# Binding the acidic face of a Prevotellaceae START-like protein

This site asks a binder to satisfy charged and nonpolar groups at close quarters. The target, a START-like domain-containing protein from Prevotellaceae, presents tryptophan, leucine and methionine side chains among many aspartates and glutamates. Covering the nonpolar surface brings a binder near carboxylates that need either water or a polar partner. All structures and binding outcomes here are computed predictions, and none has been measured.

Target sequence: MSKQQVLIERELQSNSKDRIWSIISDTDKLSRWIADEIQEEGKKLHFIWGDLQSSHDSRMATIAKKVKYHYIRLKWTDEEDPNAFLELRMEKSSISDNYVLFITDFAEPDDIDTMEDLWADNLDRLHQFSGL

Starting design, a helical minibinder of 81 residues: LSERVRRAIREGPDPEARRRLRSLAEDVQALVEAEDLAEISPEEVKSLLRRIFFGIQFKDPEMREAFRDLYRAAKRVLEAL

Predicted starting complex, target first:
Amino acid sequence: MSKQQVLIERELQSNSKDRIWSIISDTDKLSRWIADEIQEEGKKLHFIWGDLQSSHDSRMATIAKKVKYHYIRLKWTDEEDPNAFLELRMEKSSISDNYVLFITDFAEPDDIDTMEDLWADNLDRLHQFSGL
Amino acid sequence: LSERVRRAIREGPDPEARRRLRSLAEDVQALVEAEDLAEISPEEVKSLLRRIFFGIQFKDPEMREAFRDLYRAAKRVLEAL
Repeated sequence: MSKQQVLIERELQSNSKDRIWSIISDTDKLSRWIADEIQEEGKKLHFIWGDLQSSHDSRMATIAKKVKYHYIRLKWTDEEDPNAFLELRMEKSSISDNYVLFITDFAEPDDIDTMEDLWADNLDRLHQFSGL
Repeated sequence: LSERVRRAIREGPDPEARRRLRSLAEDVQALVEAEDLAEISPEEVKSLLRRIFFGIQFKDPEMREAFRDLYRAAKRVLEAL
């Protein structure tokens, strides 16, 4: 079954492009909200959930495209759907002058609601550590 | 745990997927069987939910359904907290 695009968005409490860019592109900061650890080797990112010294799970992504102050797009190396990707995109709101974070991910229809809940939880973690 | 999970652990086509499913099933079972819900950390359950969903992407439909069963079981524990 083909995956469907899921768009999650959250207005962040900052108009600083450097601050927003760092939380979506800096692997040390990404590891604070999207995963538990991220190891970068060239264009490959090794996402780790759990504790490396005990029980953990992992997934590898390749950085498909990275445009400073705009977006980073990743492709999971184990993904069967050639149209599926993970993208973190920042755009400034013309109304509030704050940045809005757009997350594009892909899920099978049965998993869409769960994916939205988990990304909301990730965004809550982002808020907890960064104030955003 | 569901019979689908037990069957997938025993007979799934990918040895690595079976190992991960077994490990996660043990963690979920421990939560389900806990005598004192007040000692369960909601954050630990949320971490487990993230591991089940984001860290595991398998091709086999039966394996995916087994992971979904685990997710739902852990979610029910979280909702009881």

The binder's third helix lies across the site, with Arg51 toward the target's strands and Phe53 against a target helix. Its second helix approaches target Ser55 and Asp57, its fourth faces target Glu108 and Asp111, and the loop between the third and fourth reaches target Glu80. Each design is made from the best design so far and compared with it.

## The third helix and its loop

The first design has phenylalanine in place of Arg51 and tryptophan in place of Gly55, both in the binder's third helix. Arg51 rests against target Trp49 and Ser55, hydrogen-bonds to that serine and forms a salt bridge with target Asp57, while Gly55 has no lasting contact. The pair is predicted to impair binding and is dropped. Phe51 lies against target Asp57 and Ser58, and Trp55 finds no partner. Losing the arginine's polar bonds is a plausible cause, though the mutations are not separated.

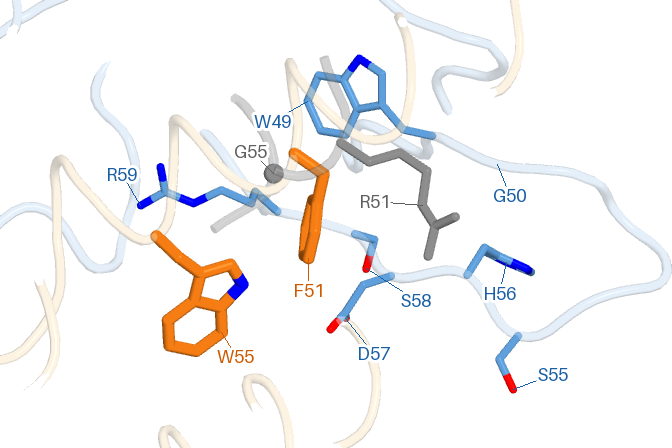
Phenylalanine in place of binder Arg51 and tryptophan in place of Gly55, near target Trp49, Ser55 and Asp57, with old side chains gray, new ones orange and target residues blue. Throughout, dashed lines are the polar contacts of just the one model drawn; the description keeps to bonds found in a majority of the models.

Serine in place of binder Arg51 changes that same contact with target Trp49, Ser55 and Asp57 on its own. This design is predicted to bind worse. Ser51 only grazes the tryptophan and aspartate. With neither replacement kept, the position seems to need arginine's combination of reach and positive charge.

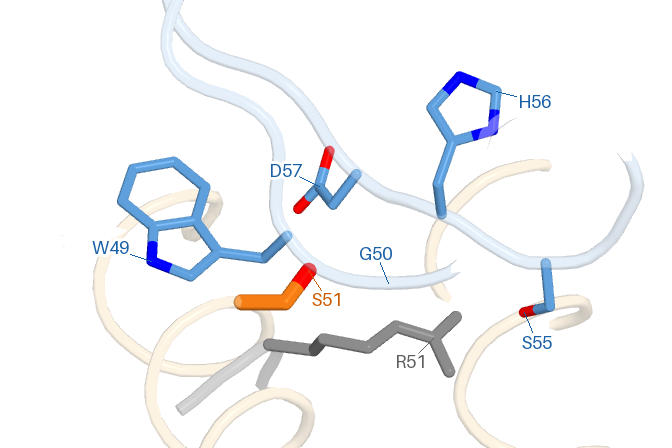
Serine in place of binder Arg51, with target Trp49, Ser55 and Asp57.

In the binder's loop, Lys59 lies against target Glu80 and forms a salt bridge with it. Tyrosine in place of Lys59 is predicted to impair binding, so lysine stays. The tyrosine makes no consistent contact, and although binder Phe58 now meets target Arg59, that apparently fails to make up for losing the glutamate.

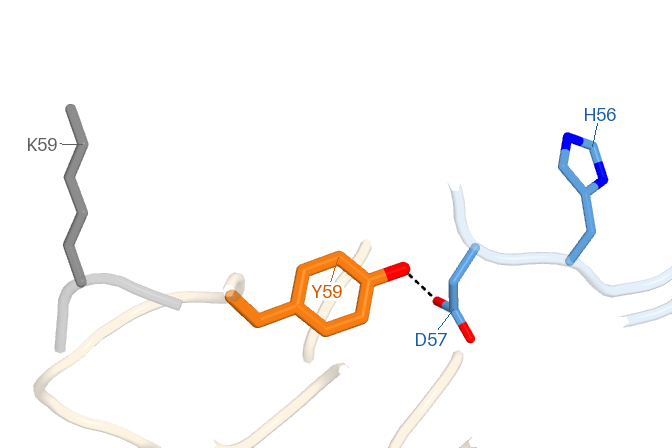
Tyrosine in place of binder Lys59, with target His56 and Asp57 and the earlier binder laid onto the new pose.

The next design combines lysine in place of binder Gly55 with arginine in place of Ile56, the first residue of the loop. Neither original residue holds a regular contact. It is predicted to bind worse and is set aside. Lys55 gains a salt bridge with target Asp57, but Arg56 sits near the positively charged target Arg59. Repulsion may offset the new attraction, though either mutation could be responsible.

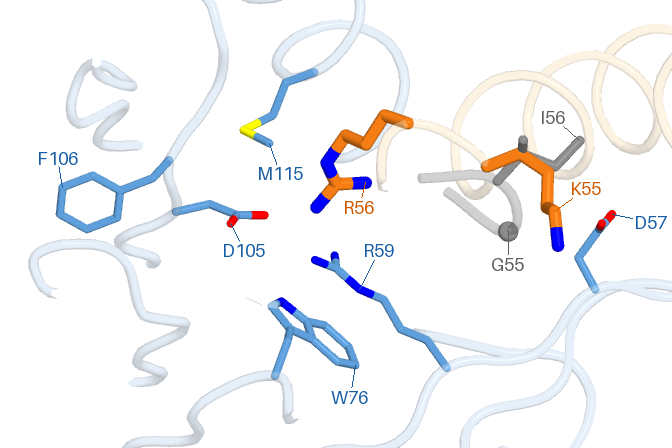
Lysine in place of binder Gly55 and arginine in place of Ile56, with target Asp57, Arg59 and Asp105 and the earlier binder laid onto the new pose.

## Contacts with target Asp57 and Glu80

Glutamate in place of Arg20, in the binder's second helix, reverses the charge of a residue that forms a salt bridge with target Asp57. The mutation is predicted to impair binding severely and is discarded. The binder cannot be placed on the target with confidence, so new contacts cannot be read. Setting one carboxylate opposite another is the likely cost.

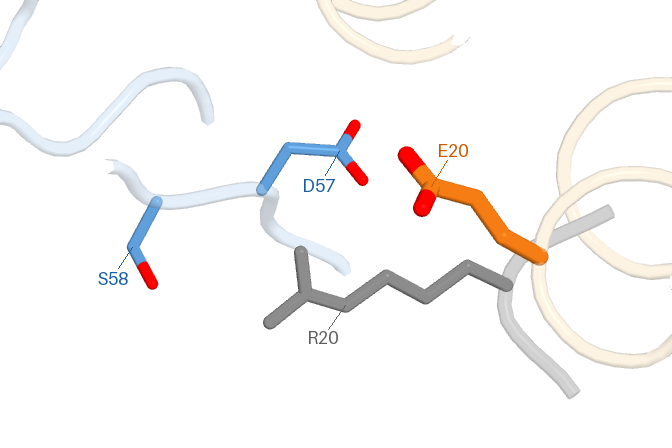
Glutamate in place of binder Arg20, with target Asp57 and Ser58.

Another design puts phenylalanine in place of binder Lys59, the partner of target Glu80. It is predicted to bind far worse, and the model settles on no reliable arrangement of the complex. Like tyrosine, phenylalanine offers the glutamate no countercharge, which may explain why both fare poorly. Lysine is again retained.

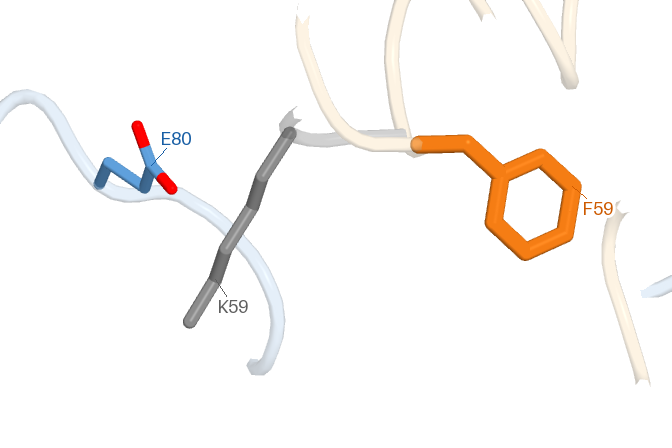
Phenylalanine in place of binder Lys59, laid onto the earlier design's pose beside target Glu80.

## The target's helical face and the binder's second helix

Binder Phe53, in the third helix, nestles against Thr114, Met115 and Leu118 on a target helix. With methionine in place of Phe53, the design is predicted to bind worse and is not kept. Methionine reaches the same residues, so the difference probably lies in the quality of the fit: a flexible chain may cover this patch less well than a flat, rigid ring.

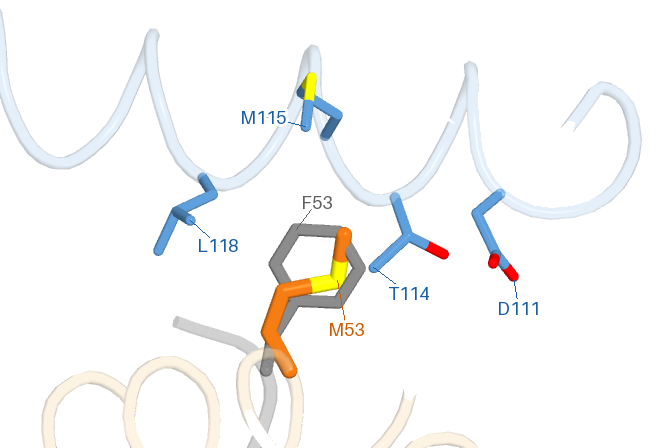
Methionine in place of binder Phe53, with target Asp111, Thr114, Met115 and Leu118.

Histidine in place of binder Phe53 presents a different ring to the same target threonine, methionine and leucine. This is predicted to impair binding greatly, and phenylalanine remains. The binder's position becomes too uncertain to assign contacts. Histidine is smaller and more polar, and burying its nitrogens against a largely nonpolar patch is probably unfavorable.

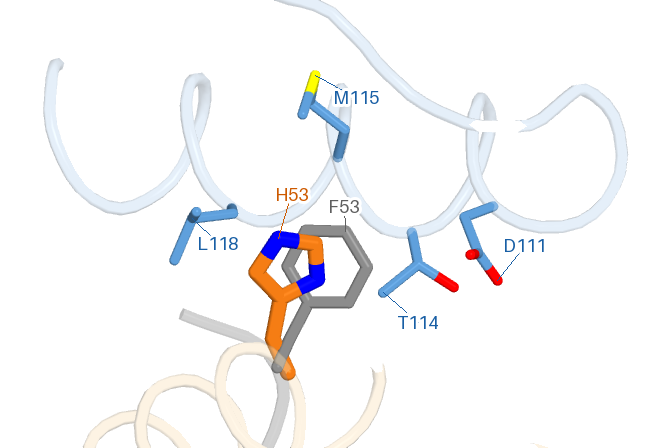
Histidine in place of binder Phe53, with target Thr114, Met115 and Leu118.

Glutamine in place of Glu26 alters a residue in the binder's second helix that has no persistent contact with the target. The mutation is predicted to improve binding, and this becomes the best design so far. Gln26 makes no such contact either, so direct interactions do not explain the gain. Removing a negative charge may help near so acidic a surface.

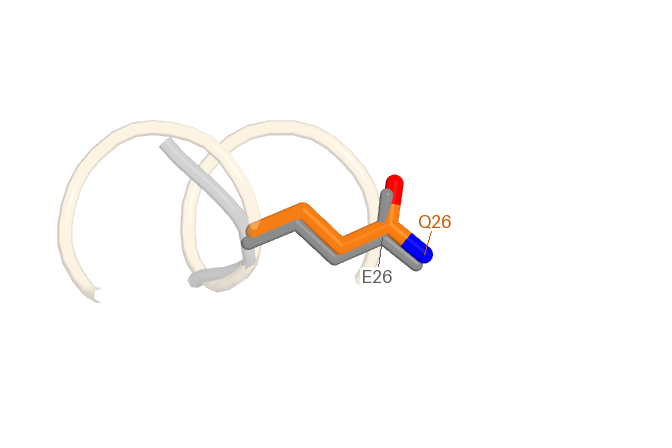
Glutamine in place of binder Glu26, with no target residue close enough to be drawn.

On the Gln26 background, binder Phe53 touches target Asp111 as well as Thr114, Met115 and Leu118. Tryptophan in place of Phe53 is predicted to bind much worse and is dropped. It meets the same residues, so the contacts alone give no reason. Taken with methionine and histidine, the result suggests a patch closely matched to the size and shape of a phenyl ring.

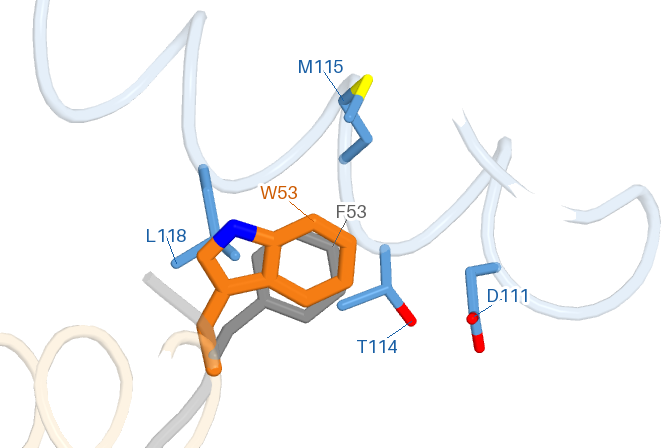
Tryptophan in place of binder Phe53, with target Asp111, Thr114, Met115 and Leu118.

## Between target Trp49 and Leu118

Tyrosine in place of Asp27, in the binder's second helix, comes together with methionine in place of Phe54, in the third. Asp27 brushes target Ser55, while Phe54 sits against target Trp49, Leu118 and Trp119. The design is predicted to bind far worse, and neither mutation is kept. Tyr27 makes no lasting contact. Met54 retains target Trp49 and picks up Arg59, but loses Leu118 and Trp119. Poorer filling of this hydrophobic pocket is a likely contributor, though the tyrosine may share the blame.

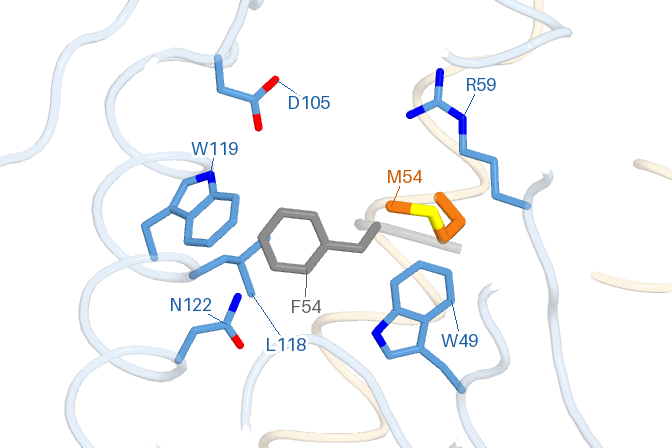
Methionine in place of binder Phe54, with target Trp49, Arg59, Leu118 and Trp119.

## The rim around target Ser55, Asp57 and Glu80

In the best design so far, Ile56 of the binder's loop leans against target Asp57. Alanine in place of Ile56 is predicted to improve binding and is carried forward with Gln26. The alanine only skims the aspartate, and binder Arg51 gains a contact with target Gly50. Taking a branched hydrocarbon away from a carboxylate may ease the fit or leave the charge better solvated.

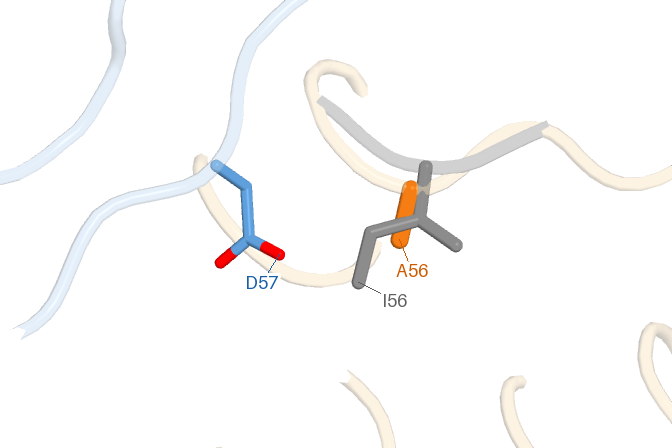
Alanine in place of binder Ile56, beside target Asp57.

The following design has glutamine in place of binder Asp27, which lightly touches target Ser55, and isoleucine in place of binder Lys59, which pairs with target Glu80. Together they are predicted to impair binding sharply, and both are discarded. Gln27 stays in faint contact with the serine, whereas Ile59 loses the glutamate. This agrees with the aromatic replacements of Lys59, although a cost from Gln27 cannot be excluded.

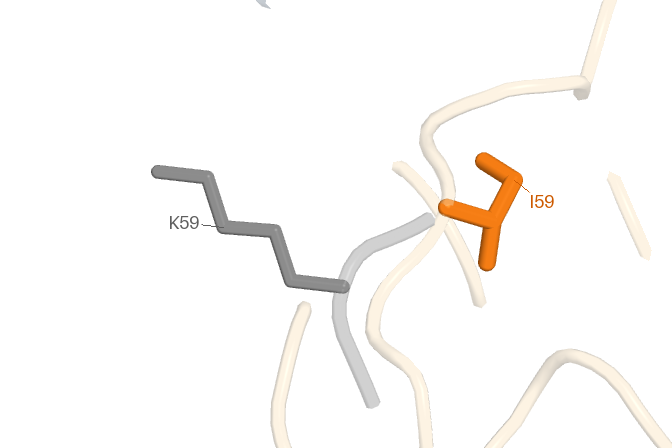
Isoleucine in place of binder Lys59, with the earlier binder laid onto the new pose and no target residue near enough to be drawn.

Leu24, in the binder's second helix, has only a glancing contact with target Asp57. Serine in place of Leu24 is predicted to leave binding about the same, and the best design so far stands. Serine's contact is equally marginal, while binder Arg20 and Arg51 adjust their contacts nearby. The leucine's bulk seems to contribute little.

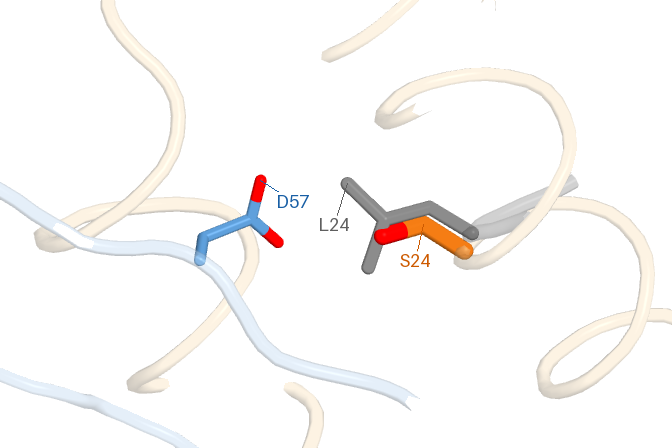
Serine in place of binder Leu24, beside target Asp57.

## Target Asp111 and Asp121

Two mutations come next: arginine in place of Lys46, in the binder's third helix, and arginine in place of Phe67, in the fourth. Lys46 is by now only just in reach of target Asp121, and Phe67 has no regular partner. The design is predicted to bind far better and becomes the best design so far.

Arg46 remains at the fringe of target Asp121, but Arg67 forms a salt bridge with target Asp111. Elsewhere, binder Asp27 gains a hydrogen bond to target Ser55, and binder Arg51 settles against target His56 and Asp57. Binder Lys59 still touches target Glu80 but loses its salt bridge. The new charge pair at Asp111 is the most evident explanation, though neither arginine is tested alone.

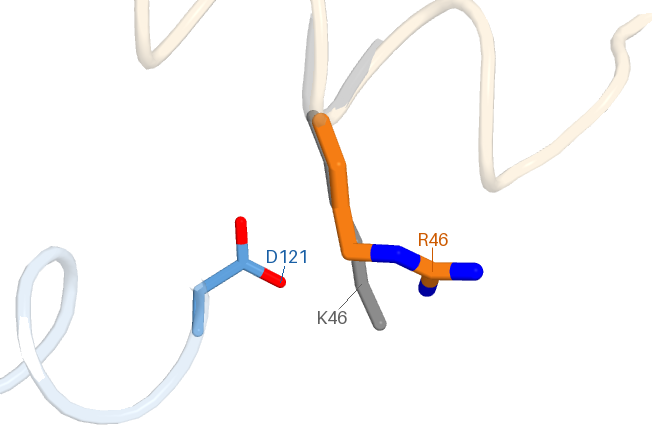
Arginine in place of binder Lys46, beside target Asp121.

## The tryptophan pocket and the neighboring strand

Tyrosine in place of binder Leu24 is paired with isoleucine in place of binder Phe54. Leu24 grazes target Asp57, and Phe54 lies among target Trp49, Leu118 and Trp119. The combination is predicted to bind much worse and is dropped. Tyr24 hydrogen-bonds to the aspartate, and binder Arg20 and Arg46 gain salt bridges, yet Ile54 no longer reaches target Trp119. The binder's Asp27, Ala56 and Lys59 also lose contacts. Both designs that replace Phe54 lose Trp119, suggesting that the ring matters, although each carries a second mutation.

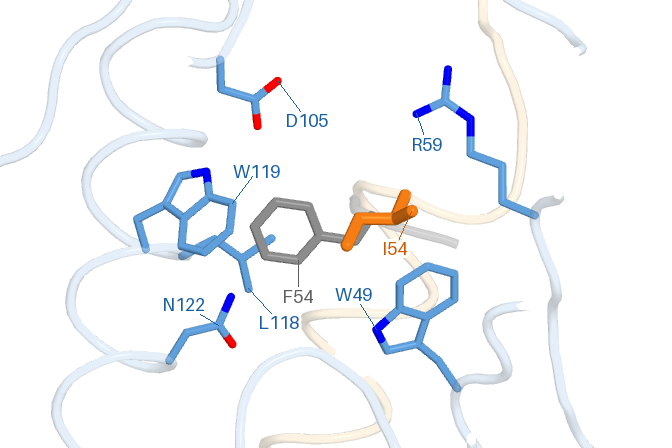
Isoleucine in place of binder Phe54, with target Trp49, Leu118 and Trp119.

Arginine in place of binder Ala56 changes a loop residue that now rests against target Asp57. Predicted binding is essentially unchanged, so alanine stays. Arg56 lies against target Asp78, and its backbone hydrogen-bonds to that of target Ser58. The position evidently has room for a long polar side chain, so small size alone is unlikely to explain alanine's advantage over isoleucine. Nor does arginine here necessarily account for the earlier loss alongside Lys55.

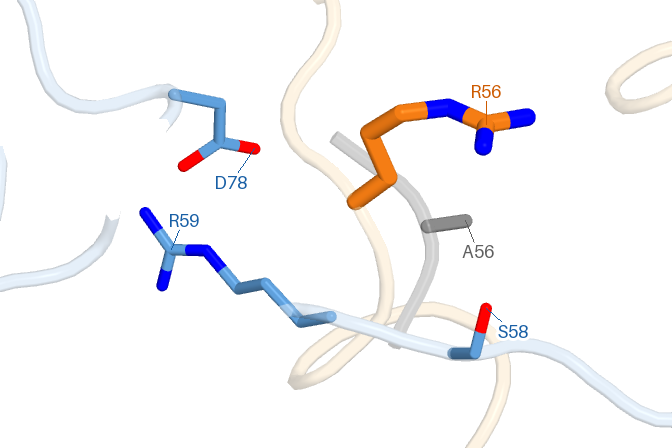
Arginine in place of binder Ala56, with target Ser58, Arg59 and Asp78 and the earlier binder laid onto the new pose.

## What the target wants from a binder

The best design overall carries Gln26, Arg46, Ala56 and Arg67. It is predicted to bind far better than the starting design, with a confidently modelled interface.

Final sequence: LSERVRRAIREGPDPEARRRLRSLAQDVQALVEAEDLAEISPEEVRSLLRRIFFGAQFKDPEMREARRDLYRAAKRVLEAL

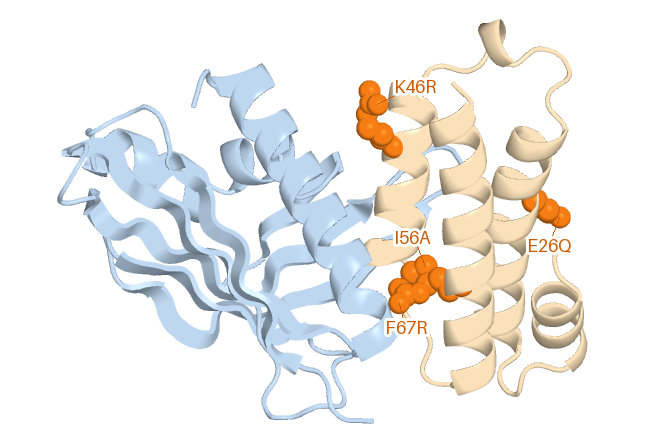
The final complex, with the target pale blue, the binder pale orange and the side chains that differ from the start as orange spheres.

The predictions favor a pair of phenylalanines at the center. Binder Phe53 covers target Thr114, Met115 and Leu118, where methionine, histidine and tryptophan all do worse. Binder Phe54 spans target Trp49, Leu118 and Trp119, though the evidence for it comes only from paired mutations. Binder Tyr71 extends this core over target Thr114 and Leu118 but is never varied.

Around the core, the predictions favor long, positive side chains facing the target's carboxylates. Binder Arg51 pairs with target Asp57 while lying against Trp49, and binder Arg67, introduced with Arg46, pairs with target Asp111. The binder's untested Arg50, Arg64 and Arg68 engage target Asp121, Glu108 and Asp111. Lysine is preferred at binder position 59, beside target Glu80, even though its salt bridge is absent from the final model. On the rim, glutamine is favored over glutamate at binder position 26, and alanine over isoleucine at 56.

The predictions argue against an acid at binder position 20, aromatic residues at 59, and giving up Arg51 or either central phenylalanine. Added polar bonds are no guarantee of progress, since several designs gain them without any improvement in predicted binding.